User: What chemical problem does a binder face at this site on a bacterial peptidase M15B domain-containing protein?

Model: The site mixes aromatic side chains and prolines with charged and polar groups, many of them on loops. A binder has to cover the nonpolar surfaces while giving any polar group it buries a partner to replace the water it loses. The structures and outcomes discussed here are all computed by a model of the interface, and none is measured.

User: Here is the target: MAADLKPLVPEFRKKVEALIANCAKRGIEMRPNEALRDPWRQARLWRQSSAIQEIAVAVEKLQSEGAPYLAGILTAVGPQHGPHVTNSLPGFSWHQWGEACDCFWVVDGHAEWSTTKKINGQNGYQVYAAEAGQLGLDAGGLWSKFKDWPHVQFQTAASPRKLFSVAQIDAKMKERWGTTPPKD

And here is the starting design, a 72-residue minibinder: VTDEEVRRVRLYFGFMRLVDELADARERGDADASAELRRALERQARELEDISDDDQDAELAAYRRLADALLR

Predicted complex (target, then binder):
């Protein structure tokens, strides 16, 4: 049901757990929806709203920039169909690094999506983003553009690409994830 | 909380993000990004038709109107 937080980077995990607890003290139930996300799942999510030519261009770019492992994953997941949920190629989301988590607001046992509705004078996503900021996390709800209210991340850098080269990302992802997609 | 409720929340946030991204891509004149995002938004809008209406949420209503304008 709730996403497993155990695989998160330890310092980040502690802050996410504190964040959820701090929200709960204010009467706001936030529930992890996704934490660690493997690069095959990332590739599926990226491809599900991408055209065939866009996929081909992305694969070529990953190969030419030194990311044959990630390019191989993007190719291997095959055709997908679904909504647009990410702009990040596999390996280029903090979710693959255990440094991002998405939570949703639960009201009376039901998932809530409104970022403006008030229940007992509060909106759960607004409380969540503010509490995340107080813990030093980067909250997607506080971004100036393209808000992502469920999202919190450990780094203020927008993506791993800000800290690592494409080749470094490829090598780190291969070391972490190997050649066998996780079963889930 | 049910799997369908989680799916709805993800579709809702994805829809809002697509509207914002498409509007931005058009404003900056990025034709390739606009075409990609338009296709994604059209698919997302169809998936949202399968979810119950929430006509009382002013934010969702505003995003639906903006999506309609962007897709014309």
């Amino acid at each position: 049901m709730a996403a497993d937080l155990k695989p998160l980077v330890p310092e980040f995990r502690k802050k996410v757990e504190a964040l959820i607890a701090n929200c709960a003290k204010r009467g706001i139930e936030m529930r992890p929806n996704e934490a660690l996300r493997d690069p095959w799942r990332q590739a599926r999510l990226w491809r599900q709203s991408s055209a065939i030519q866009e996929i081909a261009v992305a694969v070529e770019k990953l190969q030419s920039e030194g990311a044959p492992y990630l390019a191989g994953i993007l190719t291997a997941v095959g055709p997908q169909h679904g909504p647009h949920v990410t702009n990040s190629l596999p390996g280029f989301s903090w979710h693959q690094w255990g440094e991002a988590c998405d939570c949703f607001w639960v009201v009376d046992g039901h998932a809530e999506w409104s970022t403006t509705k008030k229940i007992n004078g509060q909106n759960g996503y607004q409380v969540y983003a503010a509490e995340a900021g107080q813990l030093g996390l980067d909250a997607g709800g506080l971004w100036s553009k393209f808000k992502d209210w469920p999202h919190v991340q450990f780094q203020t850098a927008a993506s791993p690409r800000k800290l690592f080269s494409v080749a470094q990302i490829d090598a780190k992802m291969k070391e972490r994830w190997g050649t066998t997609p996780p079963k889930d | 909380v049910t799997d369908e409720e989680v799916r709805r929340v993800r579709l809702y946030f994805g829809f809002m993000r697509l509207v914002d991204e498409l509007a931005d891509a058009r404003e900056r004149g990025d034709a390739d990004a606009s075409a990609e995002l338009r296709r994604a938004l059209e698919r997302q809008a169809r998936e949202l038709e399968d979810i119950s209406d929430d006509d009382q949420d002013a934010e969702l209503a505003a995003y639906r109107r903006l999506a309609d304008a962007l897709l014309r």

How do they fit together?

Model: The binder's first helix runs along the target's Phe104, Trp113 and Phe146. Its second helix faces the target's Ser49, Glu54, Pro83 and His84, and its third reaches the target's Thr115.

User: What happens with E5H+L18M?

Model: This candidate is predicted to bind more weakly, so the starting design stays the current lead. Both swaps are in the first helix. His5 hydrogen-bonds to the target's His110 as Glu5 does, and Met18 rests against the target's His84 as Leu18 does. The contacts don't explain the loss, and neither swap can be singled out.

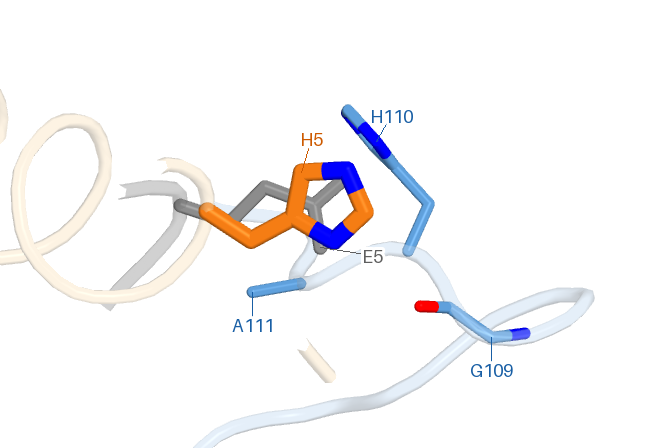
The E5H swap near the target's Gly109, His110 and Ala111, with the old side chain in gray, the new one in orange and target residues in blue. Here and below, any dashes link polar atoms that lie close in one sampled model; the text follows the consensus of the predictions, so the two can differ.

User: How does R7Y+R10Q fare?

Model: The modelled interaction gets stronger, and this candidate becomes the current lead. In the first helix, Arg7 has no lasting partner, whereas Tyr7 lies against the target's Pro83. Arg10 sits near the target's Arg41, another positive charge, while neutral Gln10 touches the target's Val85. The binder's Ala40 loses contact with the target's His84. Aromatic rings pair well with proline, and removing a repulsion should help too, but the two effects can't be separated here.

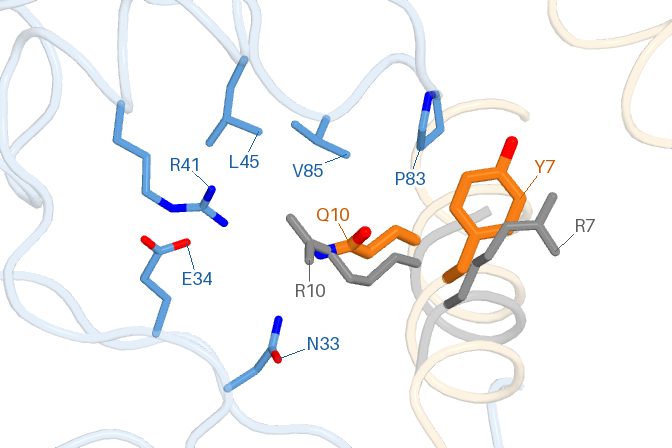
R7Y and R10Q, shown with the target's Asn33, Glu34, Arg41, Leu45, Pro83 and Val85.

User: What about F13R?

Model: It is predicted to weaken binding and is dropped. Phe13, midway along the first helix, nestles among the target's Trp113, Thr115, Tyr125, Trp149 and Pro150. Arg13 only grazes Trp113, Thr115 and Trp149. This largely aromatic pocket probably suits a flat, nonpolar ring better than a flexible chain whose charge is costly to take out of water.

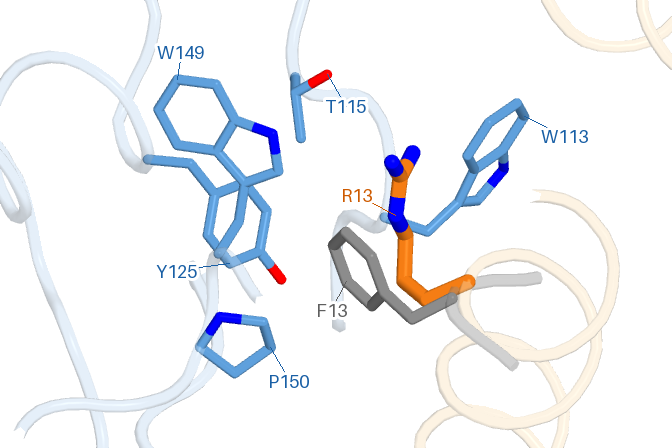
F13R beside the target's Trp113, Thr115, Tyr125, Trp149 and Pro150.

User: And E47Q, in the second helix?

Model: Predicted binding is about the same, so the current lead stands. Neither Glu47 nor Gln47 keeps a consistent contact with the target. Removing this charge without adding a contact seems to matter little.

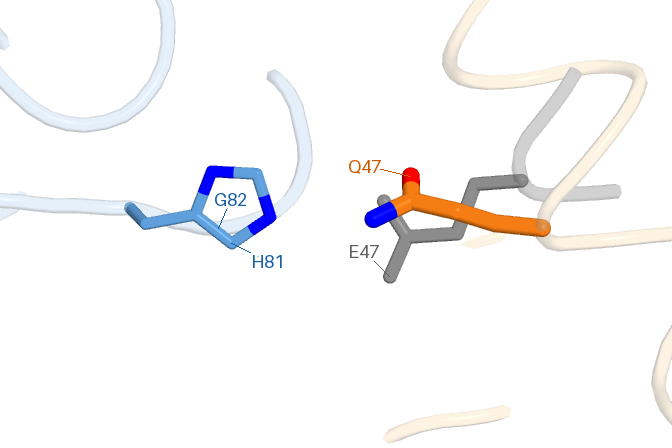
E47Q near the target's His81 and Gly82.

User: What does E36L+E47D do?

Model: The modelled interaction is essentially unchanged, and neither swap is kept. Glu36, in the second helix, lies against the target's Glu54, bringing like charges together. Leu36 keeps that contact without the charge, while Asp47, like Glu47, finds no regular partner. The lack of a predicted gain suggests that the repulsion is mild, although one swap could be masking the other.

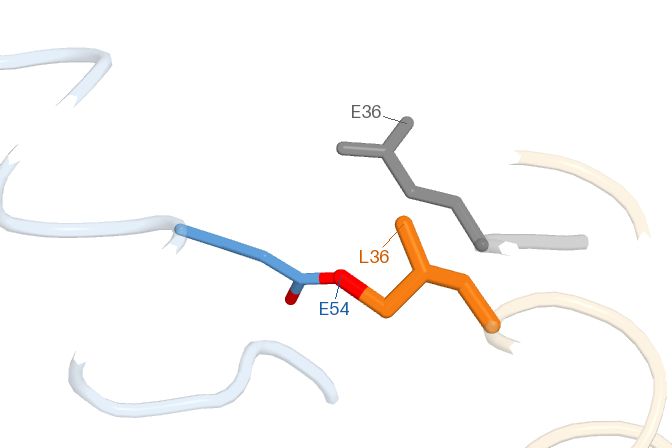
E36L next to the target's Glu54.

User: How about V9W?

Model: Predicted binding holds about level, so Val9 stays. In the first helix, valine touches the target's Ala111 and Trp113. Trp9 gives up Ala111, keeps Trp113, reaches the target's Asn33, Phe104 and Pro150, and hydrogen-bonds to its Tyr125. The binder's Arg17 and Glu21 also gain hydrogen bonds, to the target's Val85 backbone and His84 respectively. However, the binder's Phe13 loses the target's Trp149, so the larger ring may disturb its neighbour enough to offset what it adds.

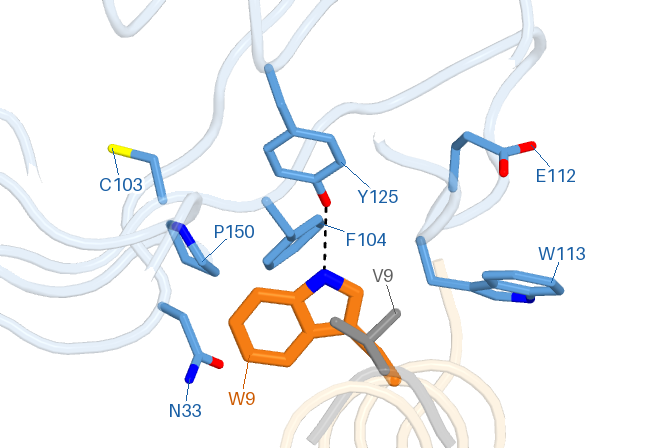
V9W among the target's Asn33, Cys103, Phe104, Glu112, Trp113, Tyr125 and Pro150.

User: What comes of E5M+Y7A?

Model: The pair gives a predicted loss and is set aside. Met5 still touches the target's His110 but lacks the hydrogen bond that Glu5 makes, and Ala7 no longer reaches the target's Pro83. The target's Phe104 trades the binder's Val1 for its Val9 and Phe13, and the binder's Asp20 picks up the target's Phe146. Either the missing hydrogen bond or the missing ring could account for the result.

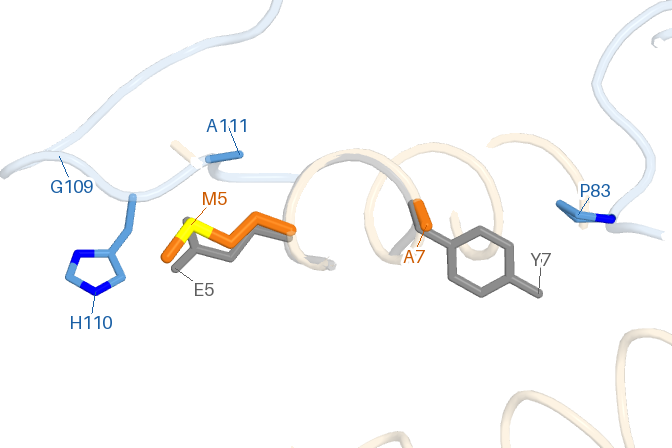
E5M and Y7A with the target's Pro83, Gly109, His110 and Ala111.

User: And E5I?

Model: This candidate is far less likely to bind, by the model, and the current lead is retained. Ile5 leaves the target's His110 for its Phe104, and the binder sits differently. The binder's Val1 loses its backbone hydrogen bond to the target's Gly109 and its contacts with Val106 and His110, moving to the target's Met1 and Ala2.

Glu5 therefore seems to help hold the binder's N-terminus in place. A hydrogen bond may not be the whole reason, since the His5 candidate keeps one and is still predicted to be weaker, albeit with a second swap.

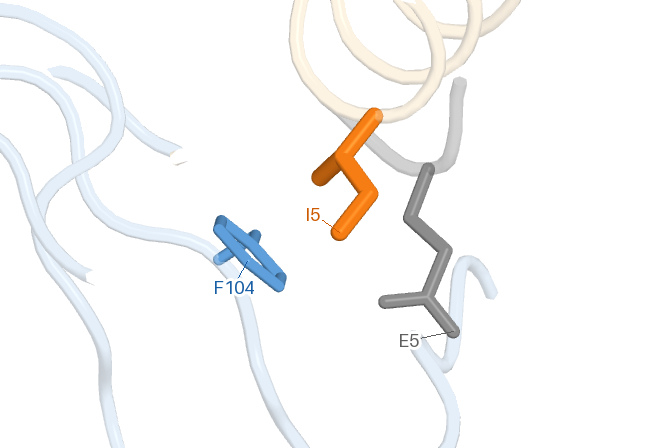
E5I with the target's Phe104, the old binder laid onto the new pose.

User: What is the effect of E21M?

Model: It is predicted to strengthen binding, and it joins R7Y+R10Q in the current lead. Glu21, in the first helix, hydrogen-bonds to the target's Asn87 and leans on its Phe146. Met21 touches both without the hydrogen bond. A flexible, nonpolar side chain probably suits the aromatic ring better than a carboxylate does, and the lost bond may have done little to repay the cost of shielding a charge from water.

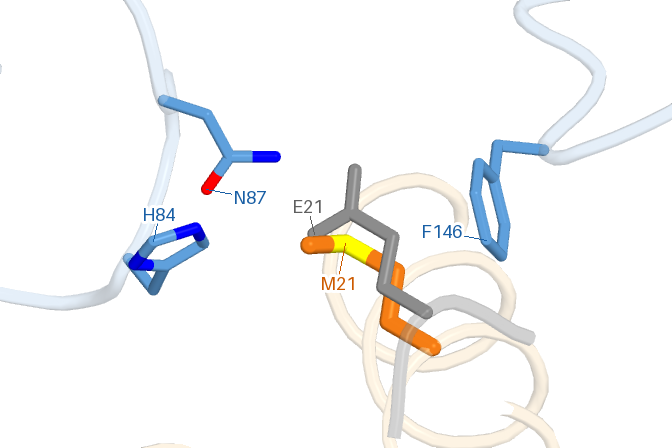
E21M beside the target's His84, Asn87 and Phe146.

User: What does Y12P give?

Model: It gives a large predicted loss, so Tyr12 remains. Pro12 still touches the target's Trp113, as tyrosine does, but the binder shifts, and its Val1 loses the target's Arg31, Val106 and the backbone bond to Gly109. Proline lacks the backbone NH that a helix needs, so it probably distorts the first helix and displaces the N-terminus.

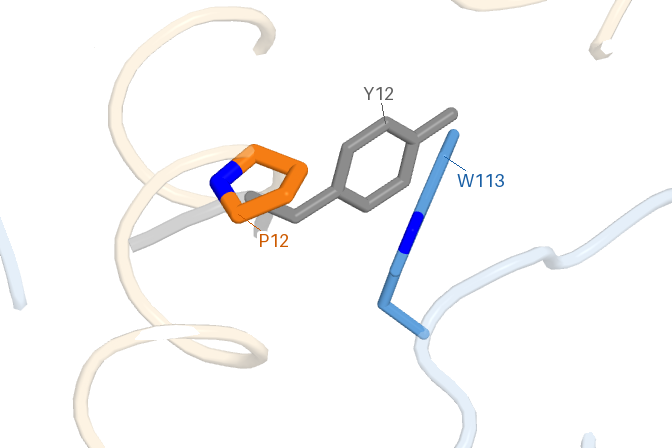
Y12P next to the target's Trp113.

User: How does E47L turn out?

Model: This candidate is predicted to bind more tightly and becomes the current lead. Where Glu47 has no stable contact, Leu47 settles against the target's Pro83. The binder's Arg43 also moves its hydrogen bonding from the backbone of the target's Ser49 to that of Gln48 and Gly82. Since glutamine here leaves the prediction level, as does aspartate paired with E36L, the benefit probably comes from nonpolar contact with the proline more than from losing the charge.

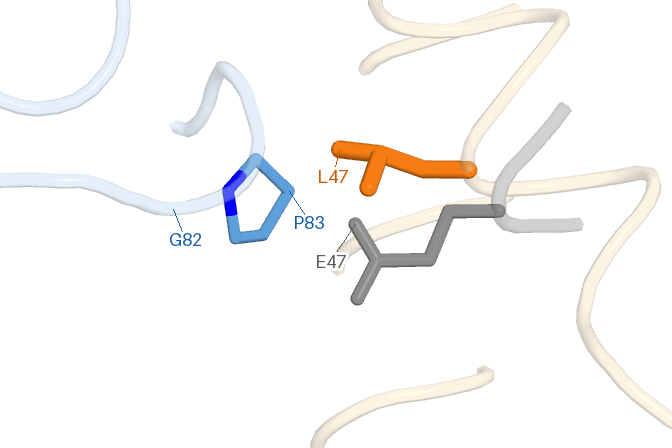
E47L with the target's Gly82 and Pro83.

User: What about Y12A+A40K?

Model: There is no appreciable change in predicted binding, and the swaps are not carried forward. Ala12 still touches the target's Trp113. In the second helix, Ala40 has no firm contact, whereas Lys40 forms a salt bridge with the target's Glu54. The target's Phe104 trades the binder's Val9 for Val1, which leaves the target's Ala111, and the binder's Arg43 loses its bond to the target's Gln48. The salt bridge may offset the smaller side chain at 12, or both may matter little.

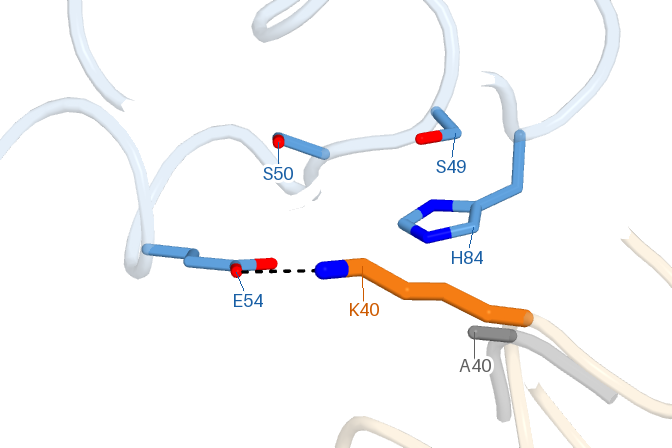
A40K near the target's Ser49, Ser50, Glu54 and His84.

User: And V9M?

Model: The modelled interaction is about as strong as before, so the current lead keeps Val9. By now valine touches the target's Phe104, Ala111 and Trp113, and Met9 adds Glu112. The binder's Met16 and Glu59 gain contact with the target's Trp113, while its Phe13 gains Phe104 but loses Trp149. As with tryptophan, extra bulk here seems to rearrange contacts without a net benefit.

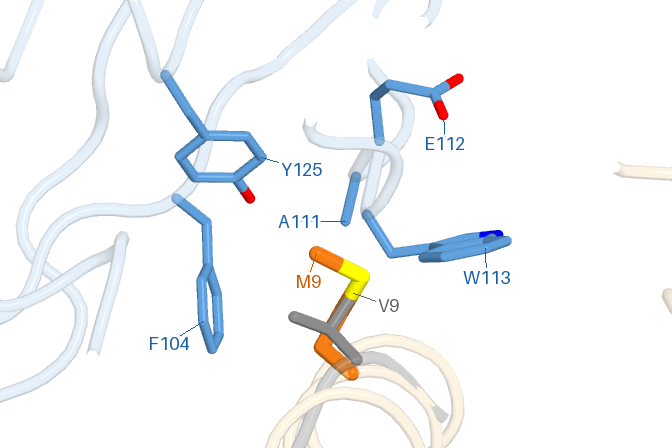
V9M among the target's Phe104, Ala111, Glu112, Trp113 and Tyr125.

User: What happens with Y12A+E36R?

Model: The modelled interaction gets weaker, and both swaps are discarded. Ala12 again touches the target's Trp113. Arg36 lies against the target's Glu54, as Glu36 does, but forms no salt bridge despite its opposite charge. The binder's Val1 and Val9 shift as in the other Ala12 candidate, and its Glu59 loses close contact with the target's Thr115. Arginine may fit poorly, or Y12A may carry a cost that Lys40 previously hid.

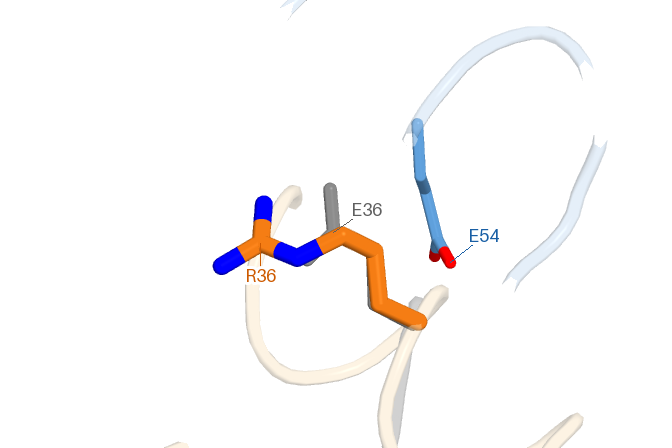
E36R beside the target's Glu54.

User: How does R8Y+D24L do?

Model: It is predicted to bind much more weakly, leaving the current lead in place. Both swaps are in the first helix. Arg8 only brushes the target's Trp113, and Tyr8 has no persistent contact. Leu24 keeps Asp24's contact with the target's Phe146 but loses the salt bridge to Lys145.

Elsewhere, the binder's Val9 loses the target's Phe104 and Ala111, and its Val1 trades Arg31 for Phe104. The binder's Glu5 gains a bond to the target's Ala111 backbone, and its Leu11 meets Pro83. The lost salt bridge is a plausible cause, though neither swap is tested alone.

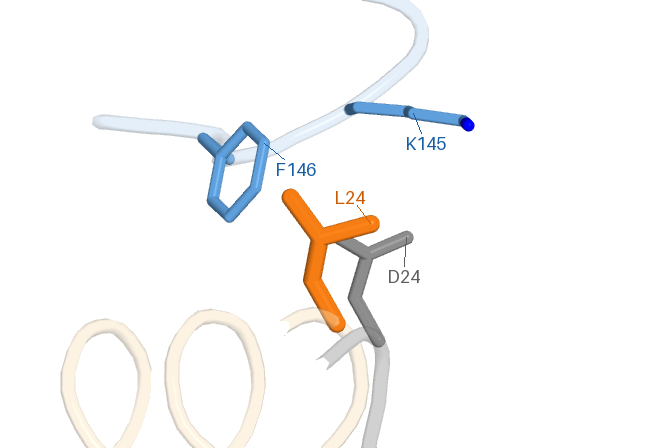
D24L with the target's Lys145 and Phe146.

User: Which design is best overall?

Model: The one carrying R7Y+R10Q+E21M+E47L. It is predicted to bind far more tightly than the start, with a confidently modelled interface.

Its sequence is: VTDEEVYRVQLYFGFMRLVDMLADARERGDADASAELRRALERQARLLEDISDDDQDAELAAYRRLADALLR

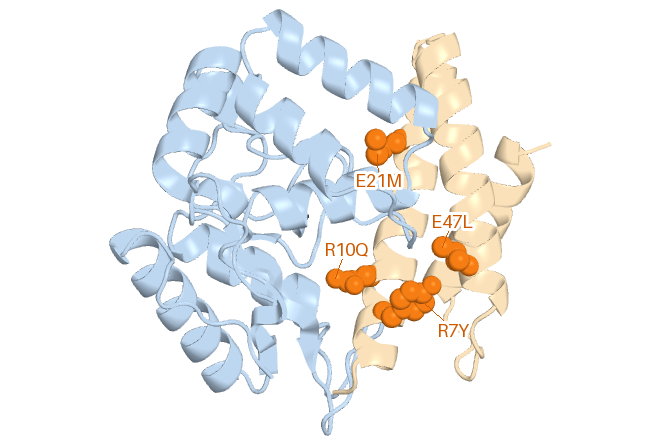
The whole final complex, with the target in pale blue, the binder in pale orange and the side chains that differ from the start as orange spheres.

User: So what does this target want from a binder?

Model: The predictions favor an unbroken first helix with an aromatic ring at position 13, in the pocket lined by the target's Trp113, Tyr125 and Trp149. They favor methionine at 21 against the target's Phe146 and leucine at 47 against its Pro83. Tyrosine at 7, also on Pro83, and neutral glutamine at 10, which ends up against the target's Phe104, are favored as a pair. Valine is enough at 9.

Among the polar contacts, the predictions favor keeping the binder's Glu5 on the target's His110 and, less certainly, its Asp24 on the target's Lys145. They disfavor arginine at 13, proline at 12 and isolecine at 5, and show no gain from the candidates that change charges around the target's Glu54. Nonpolar side chains are favored where they meet the target's rings without breaking up the polar contacts that appear to position the helix.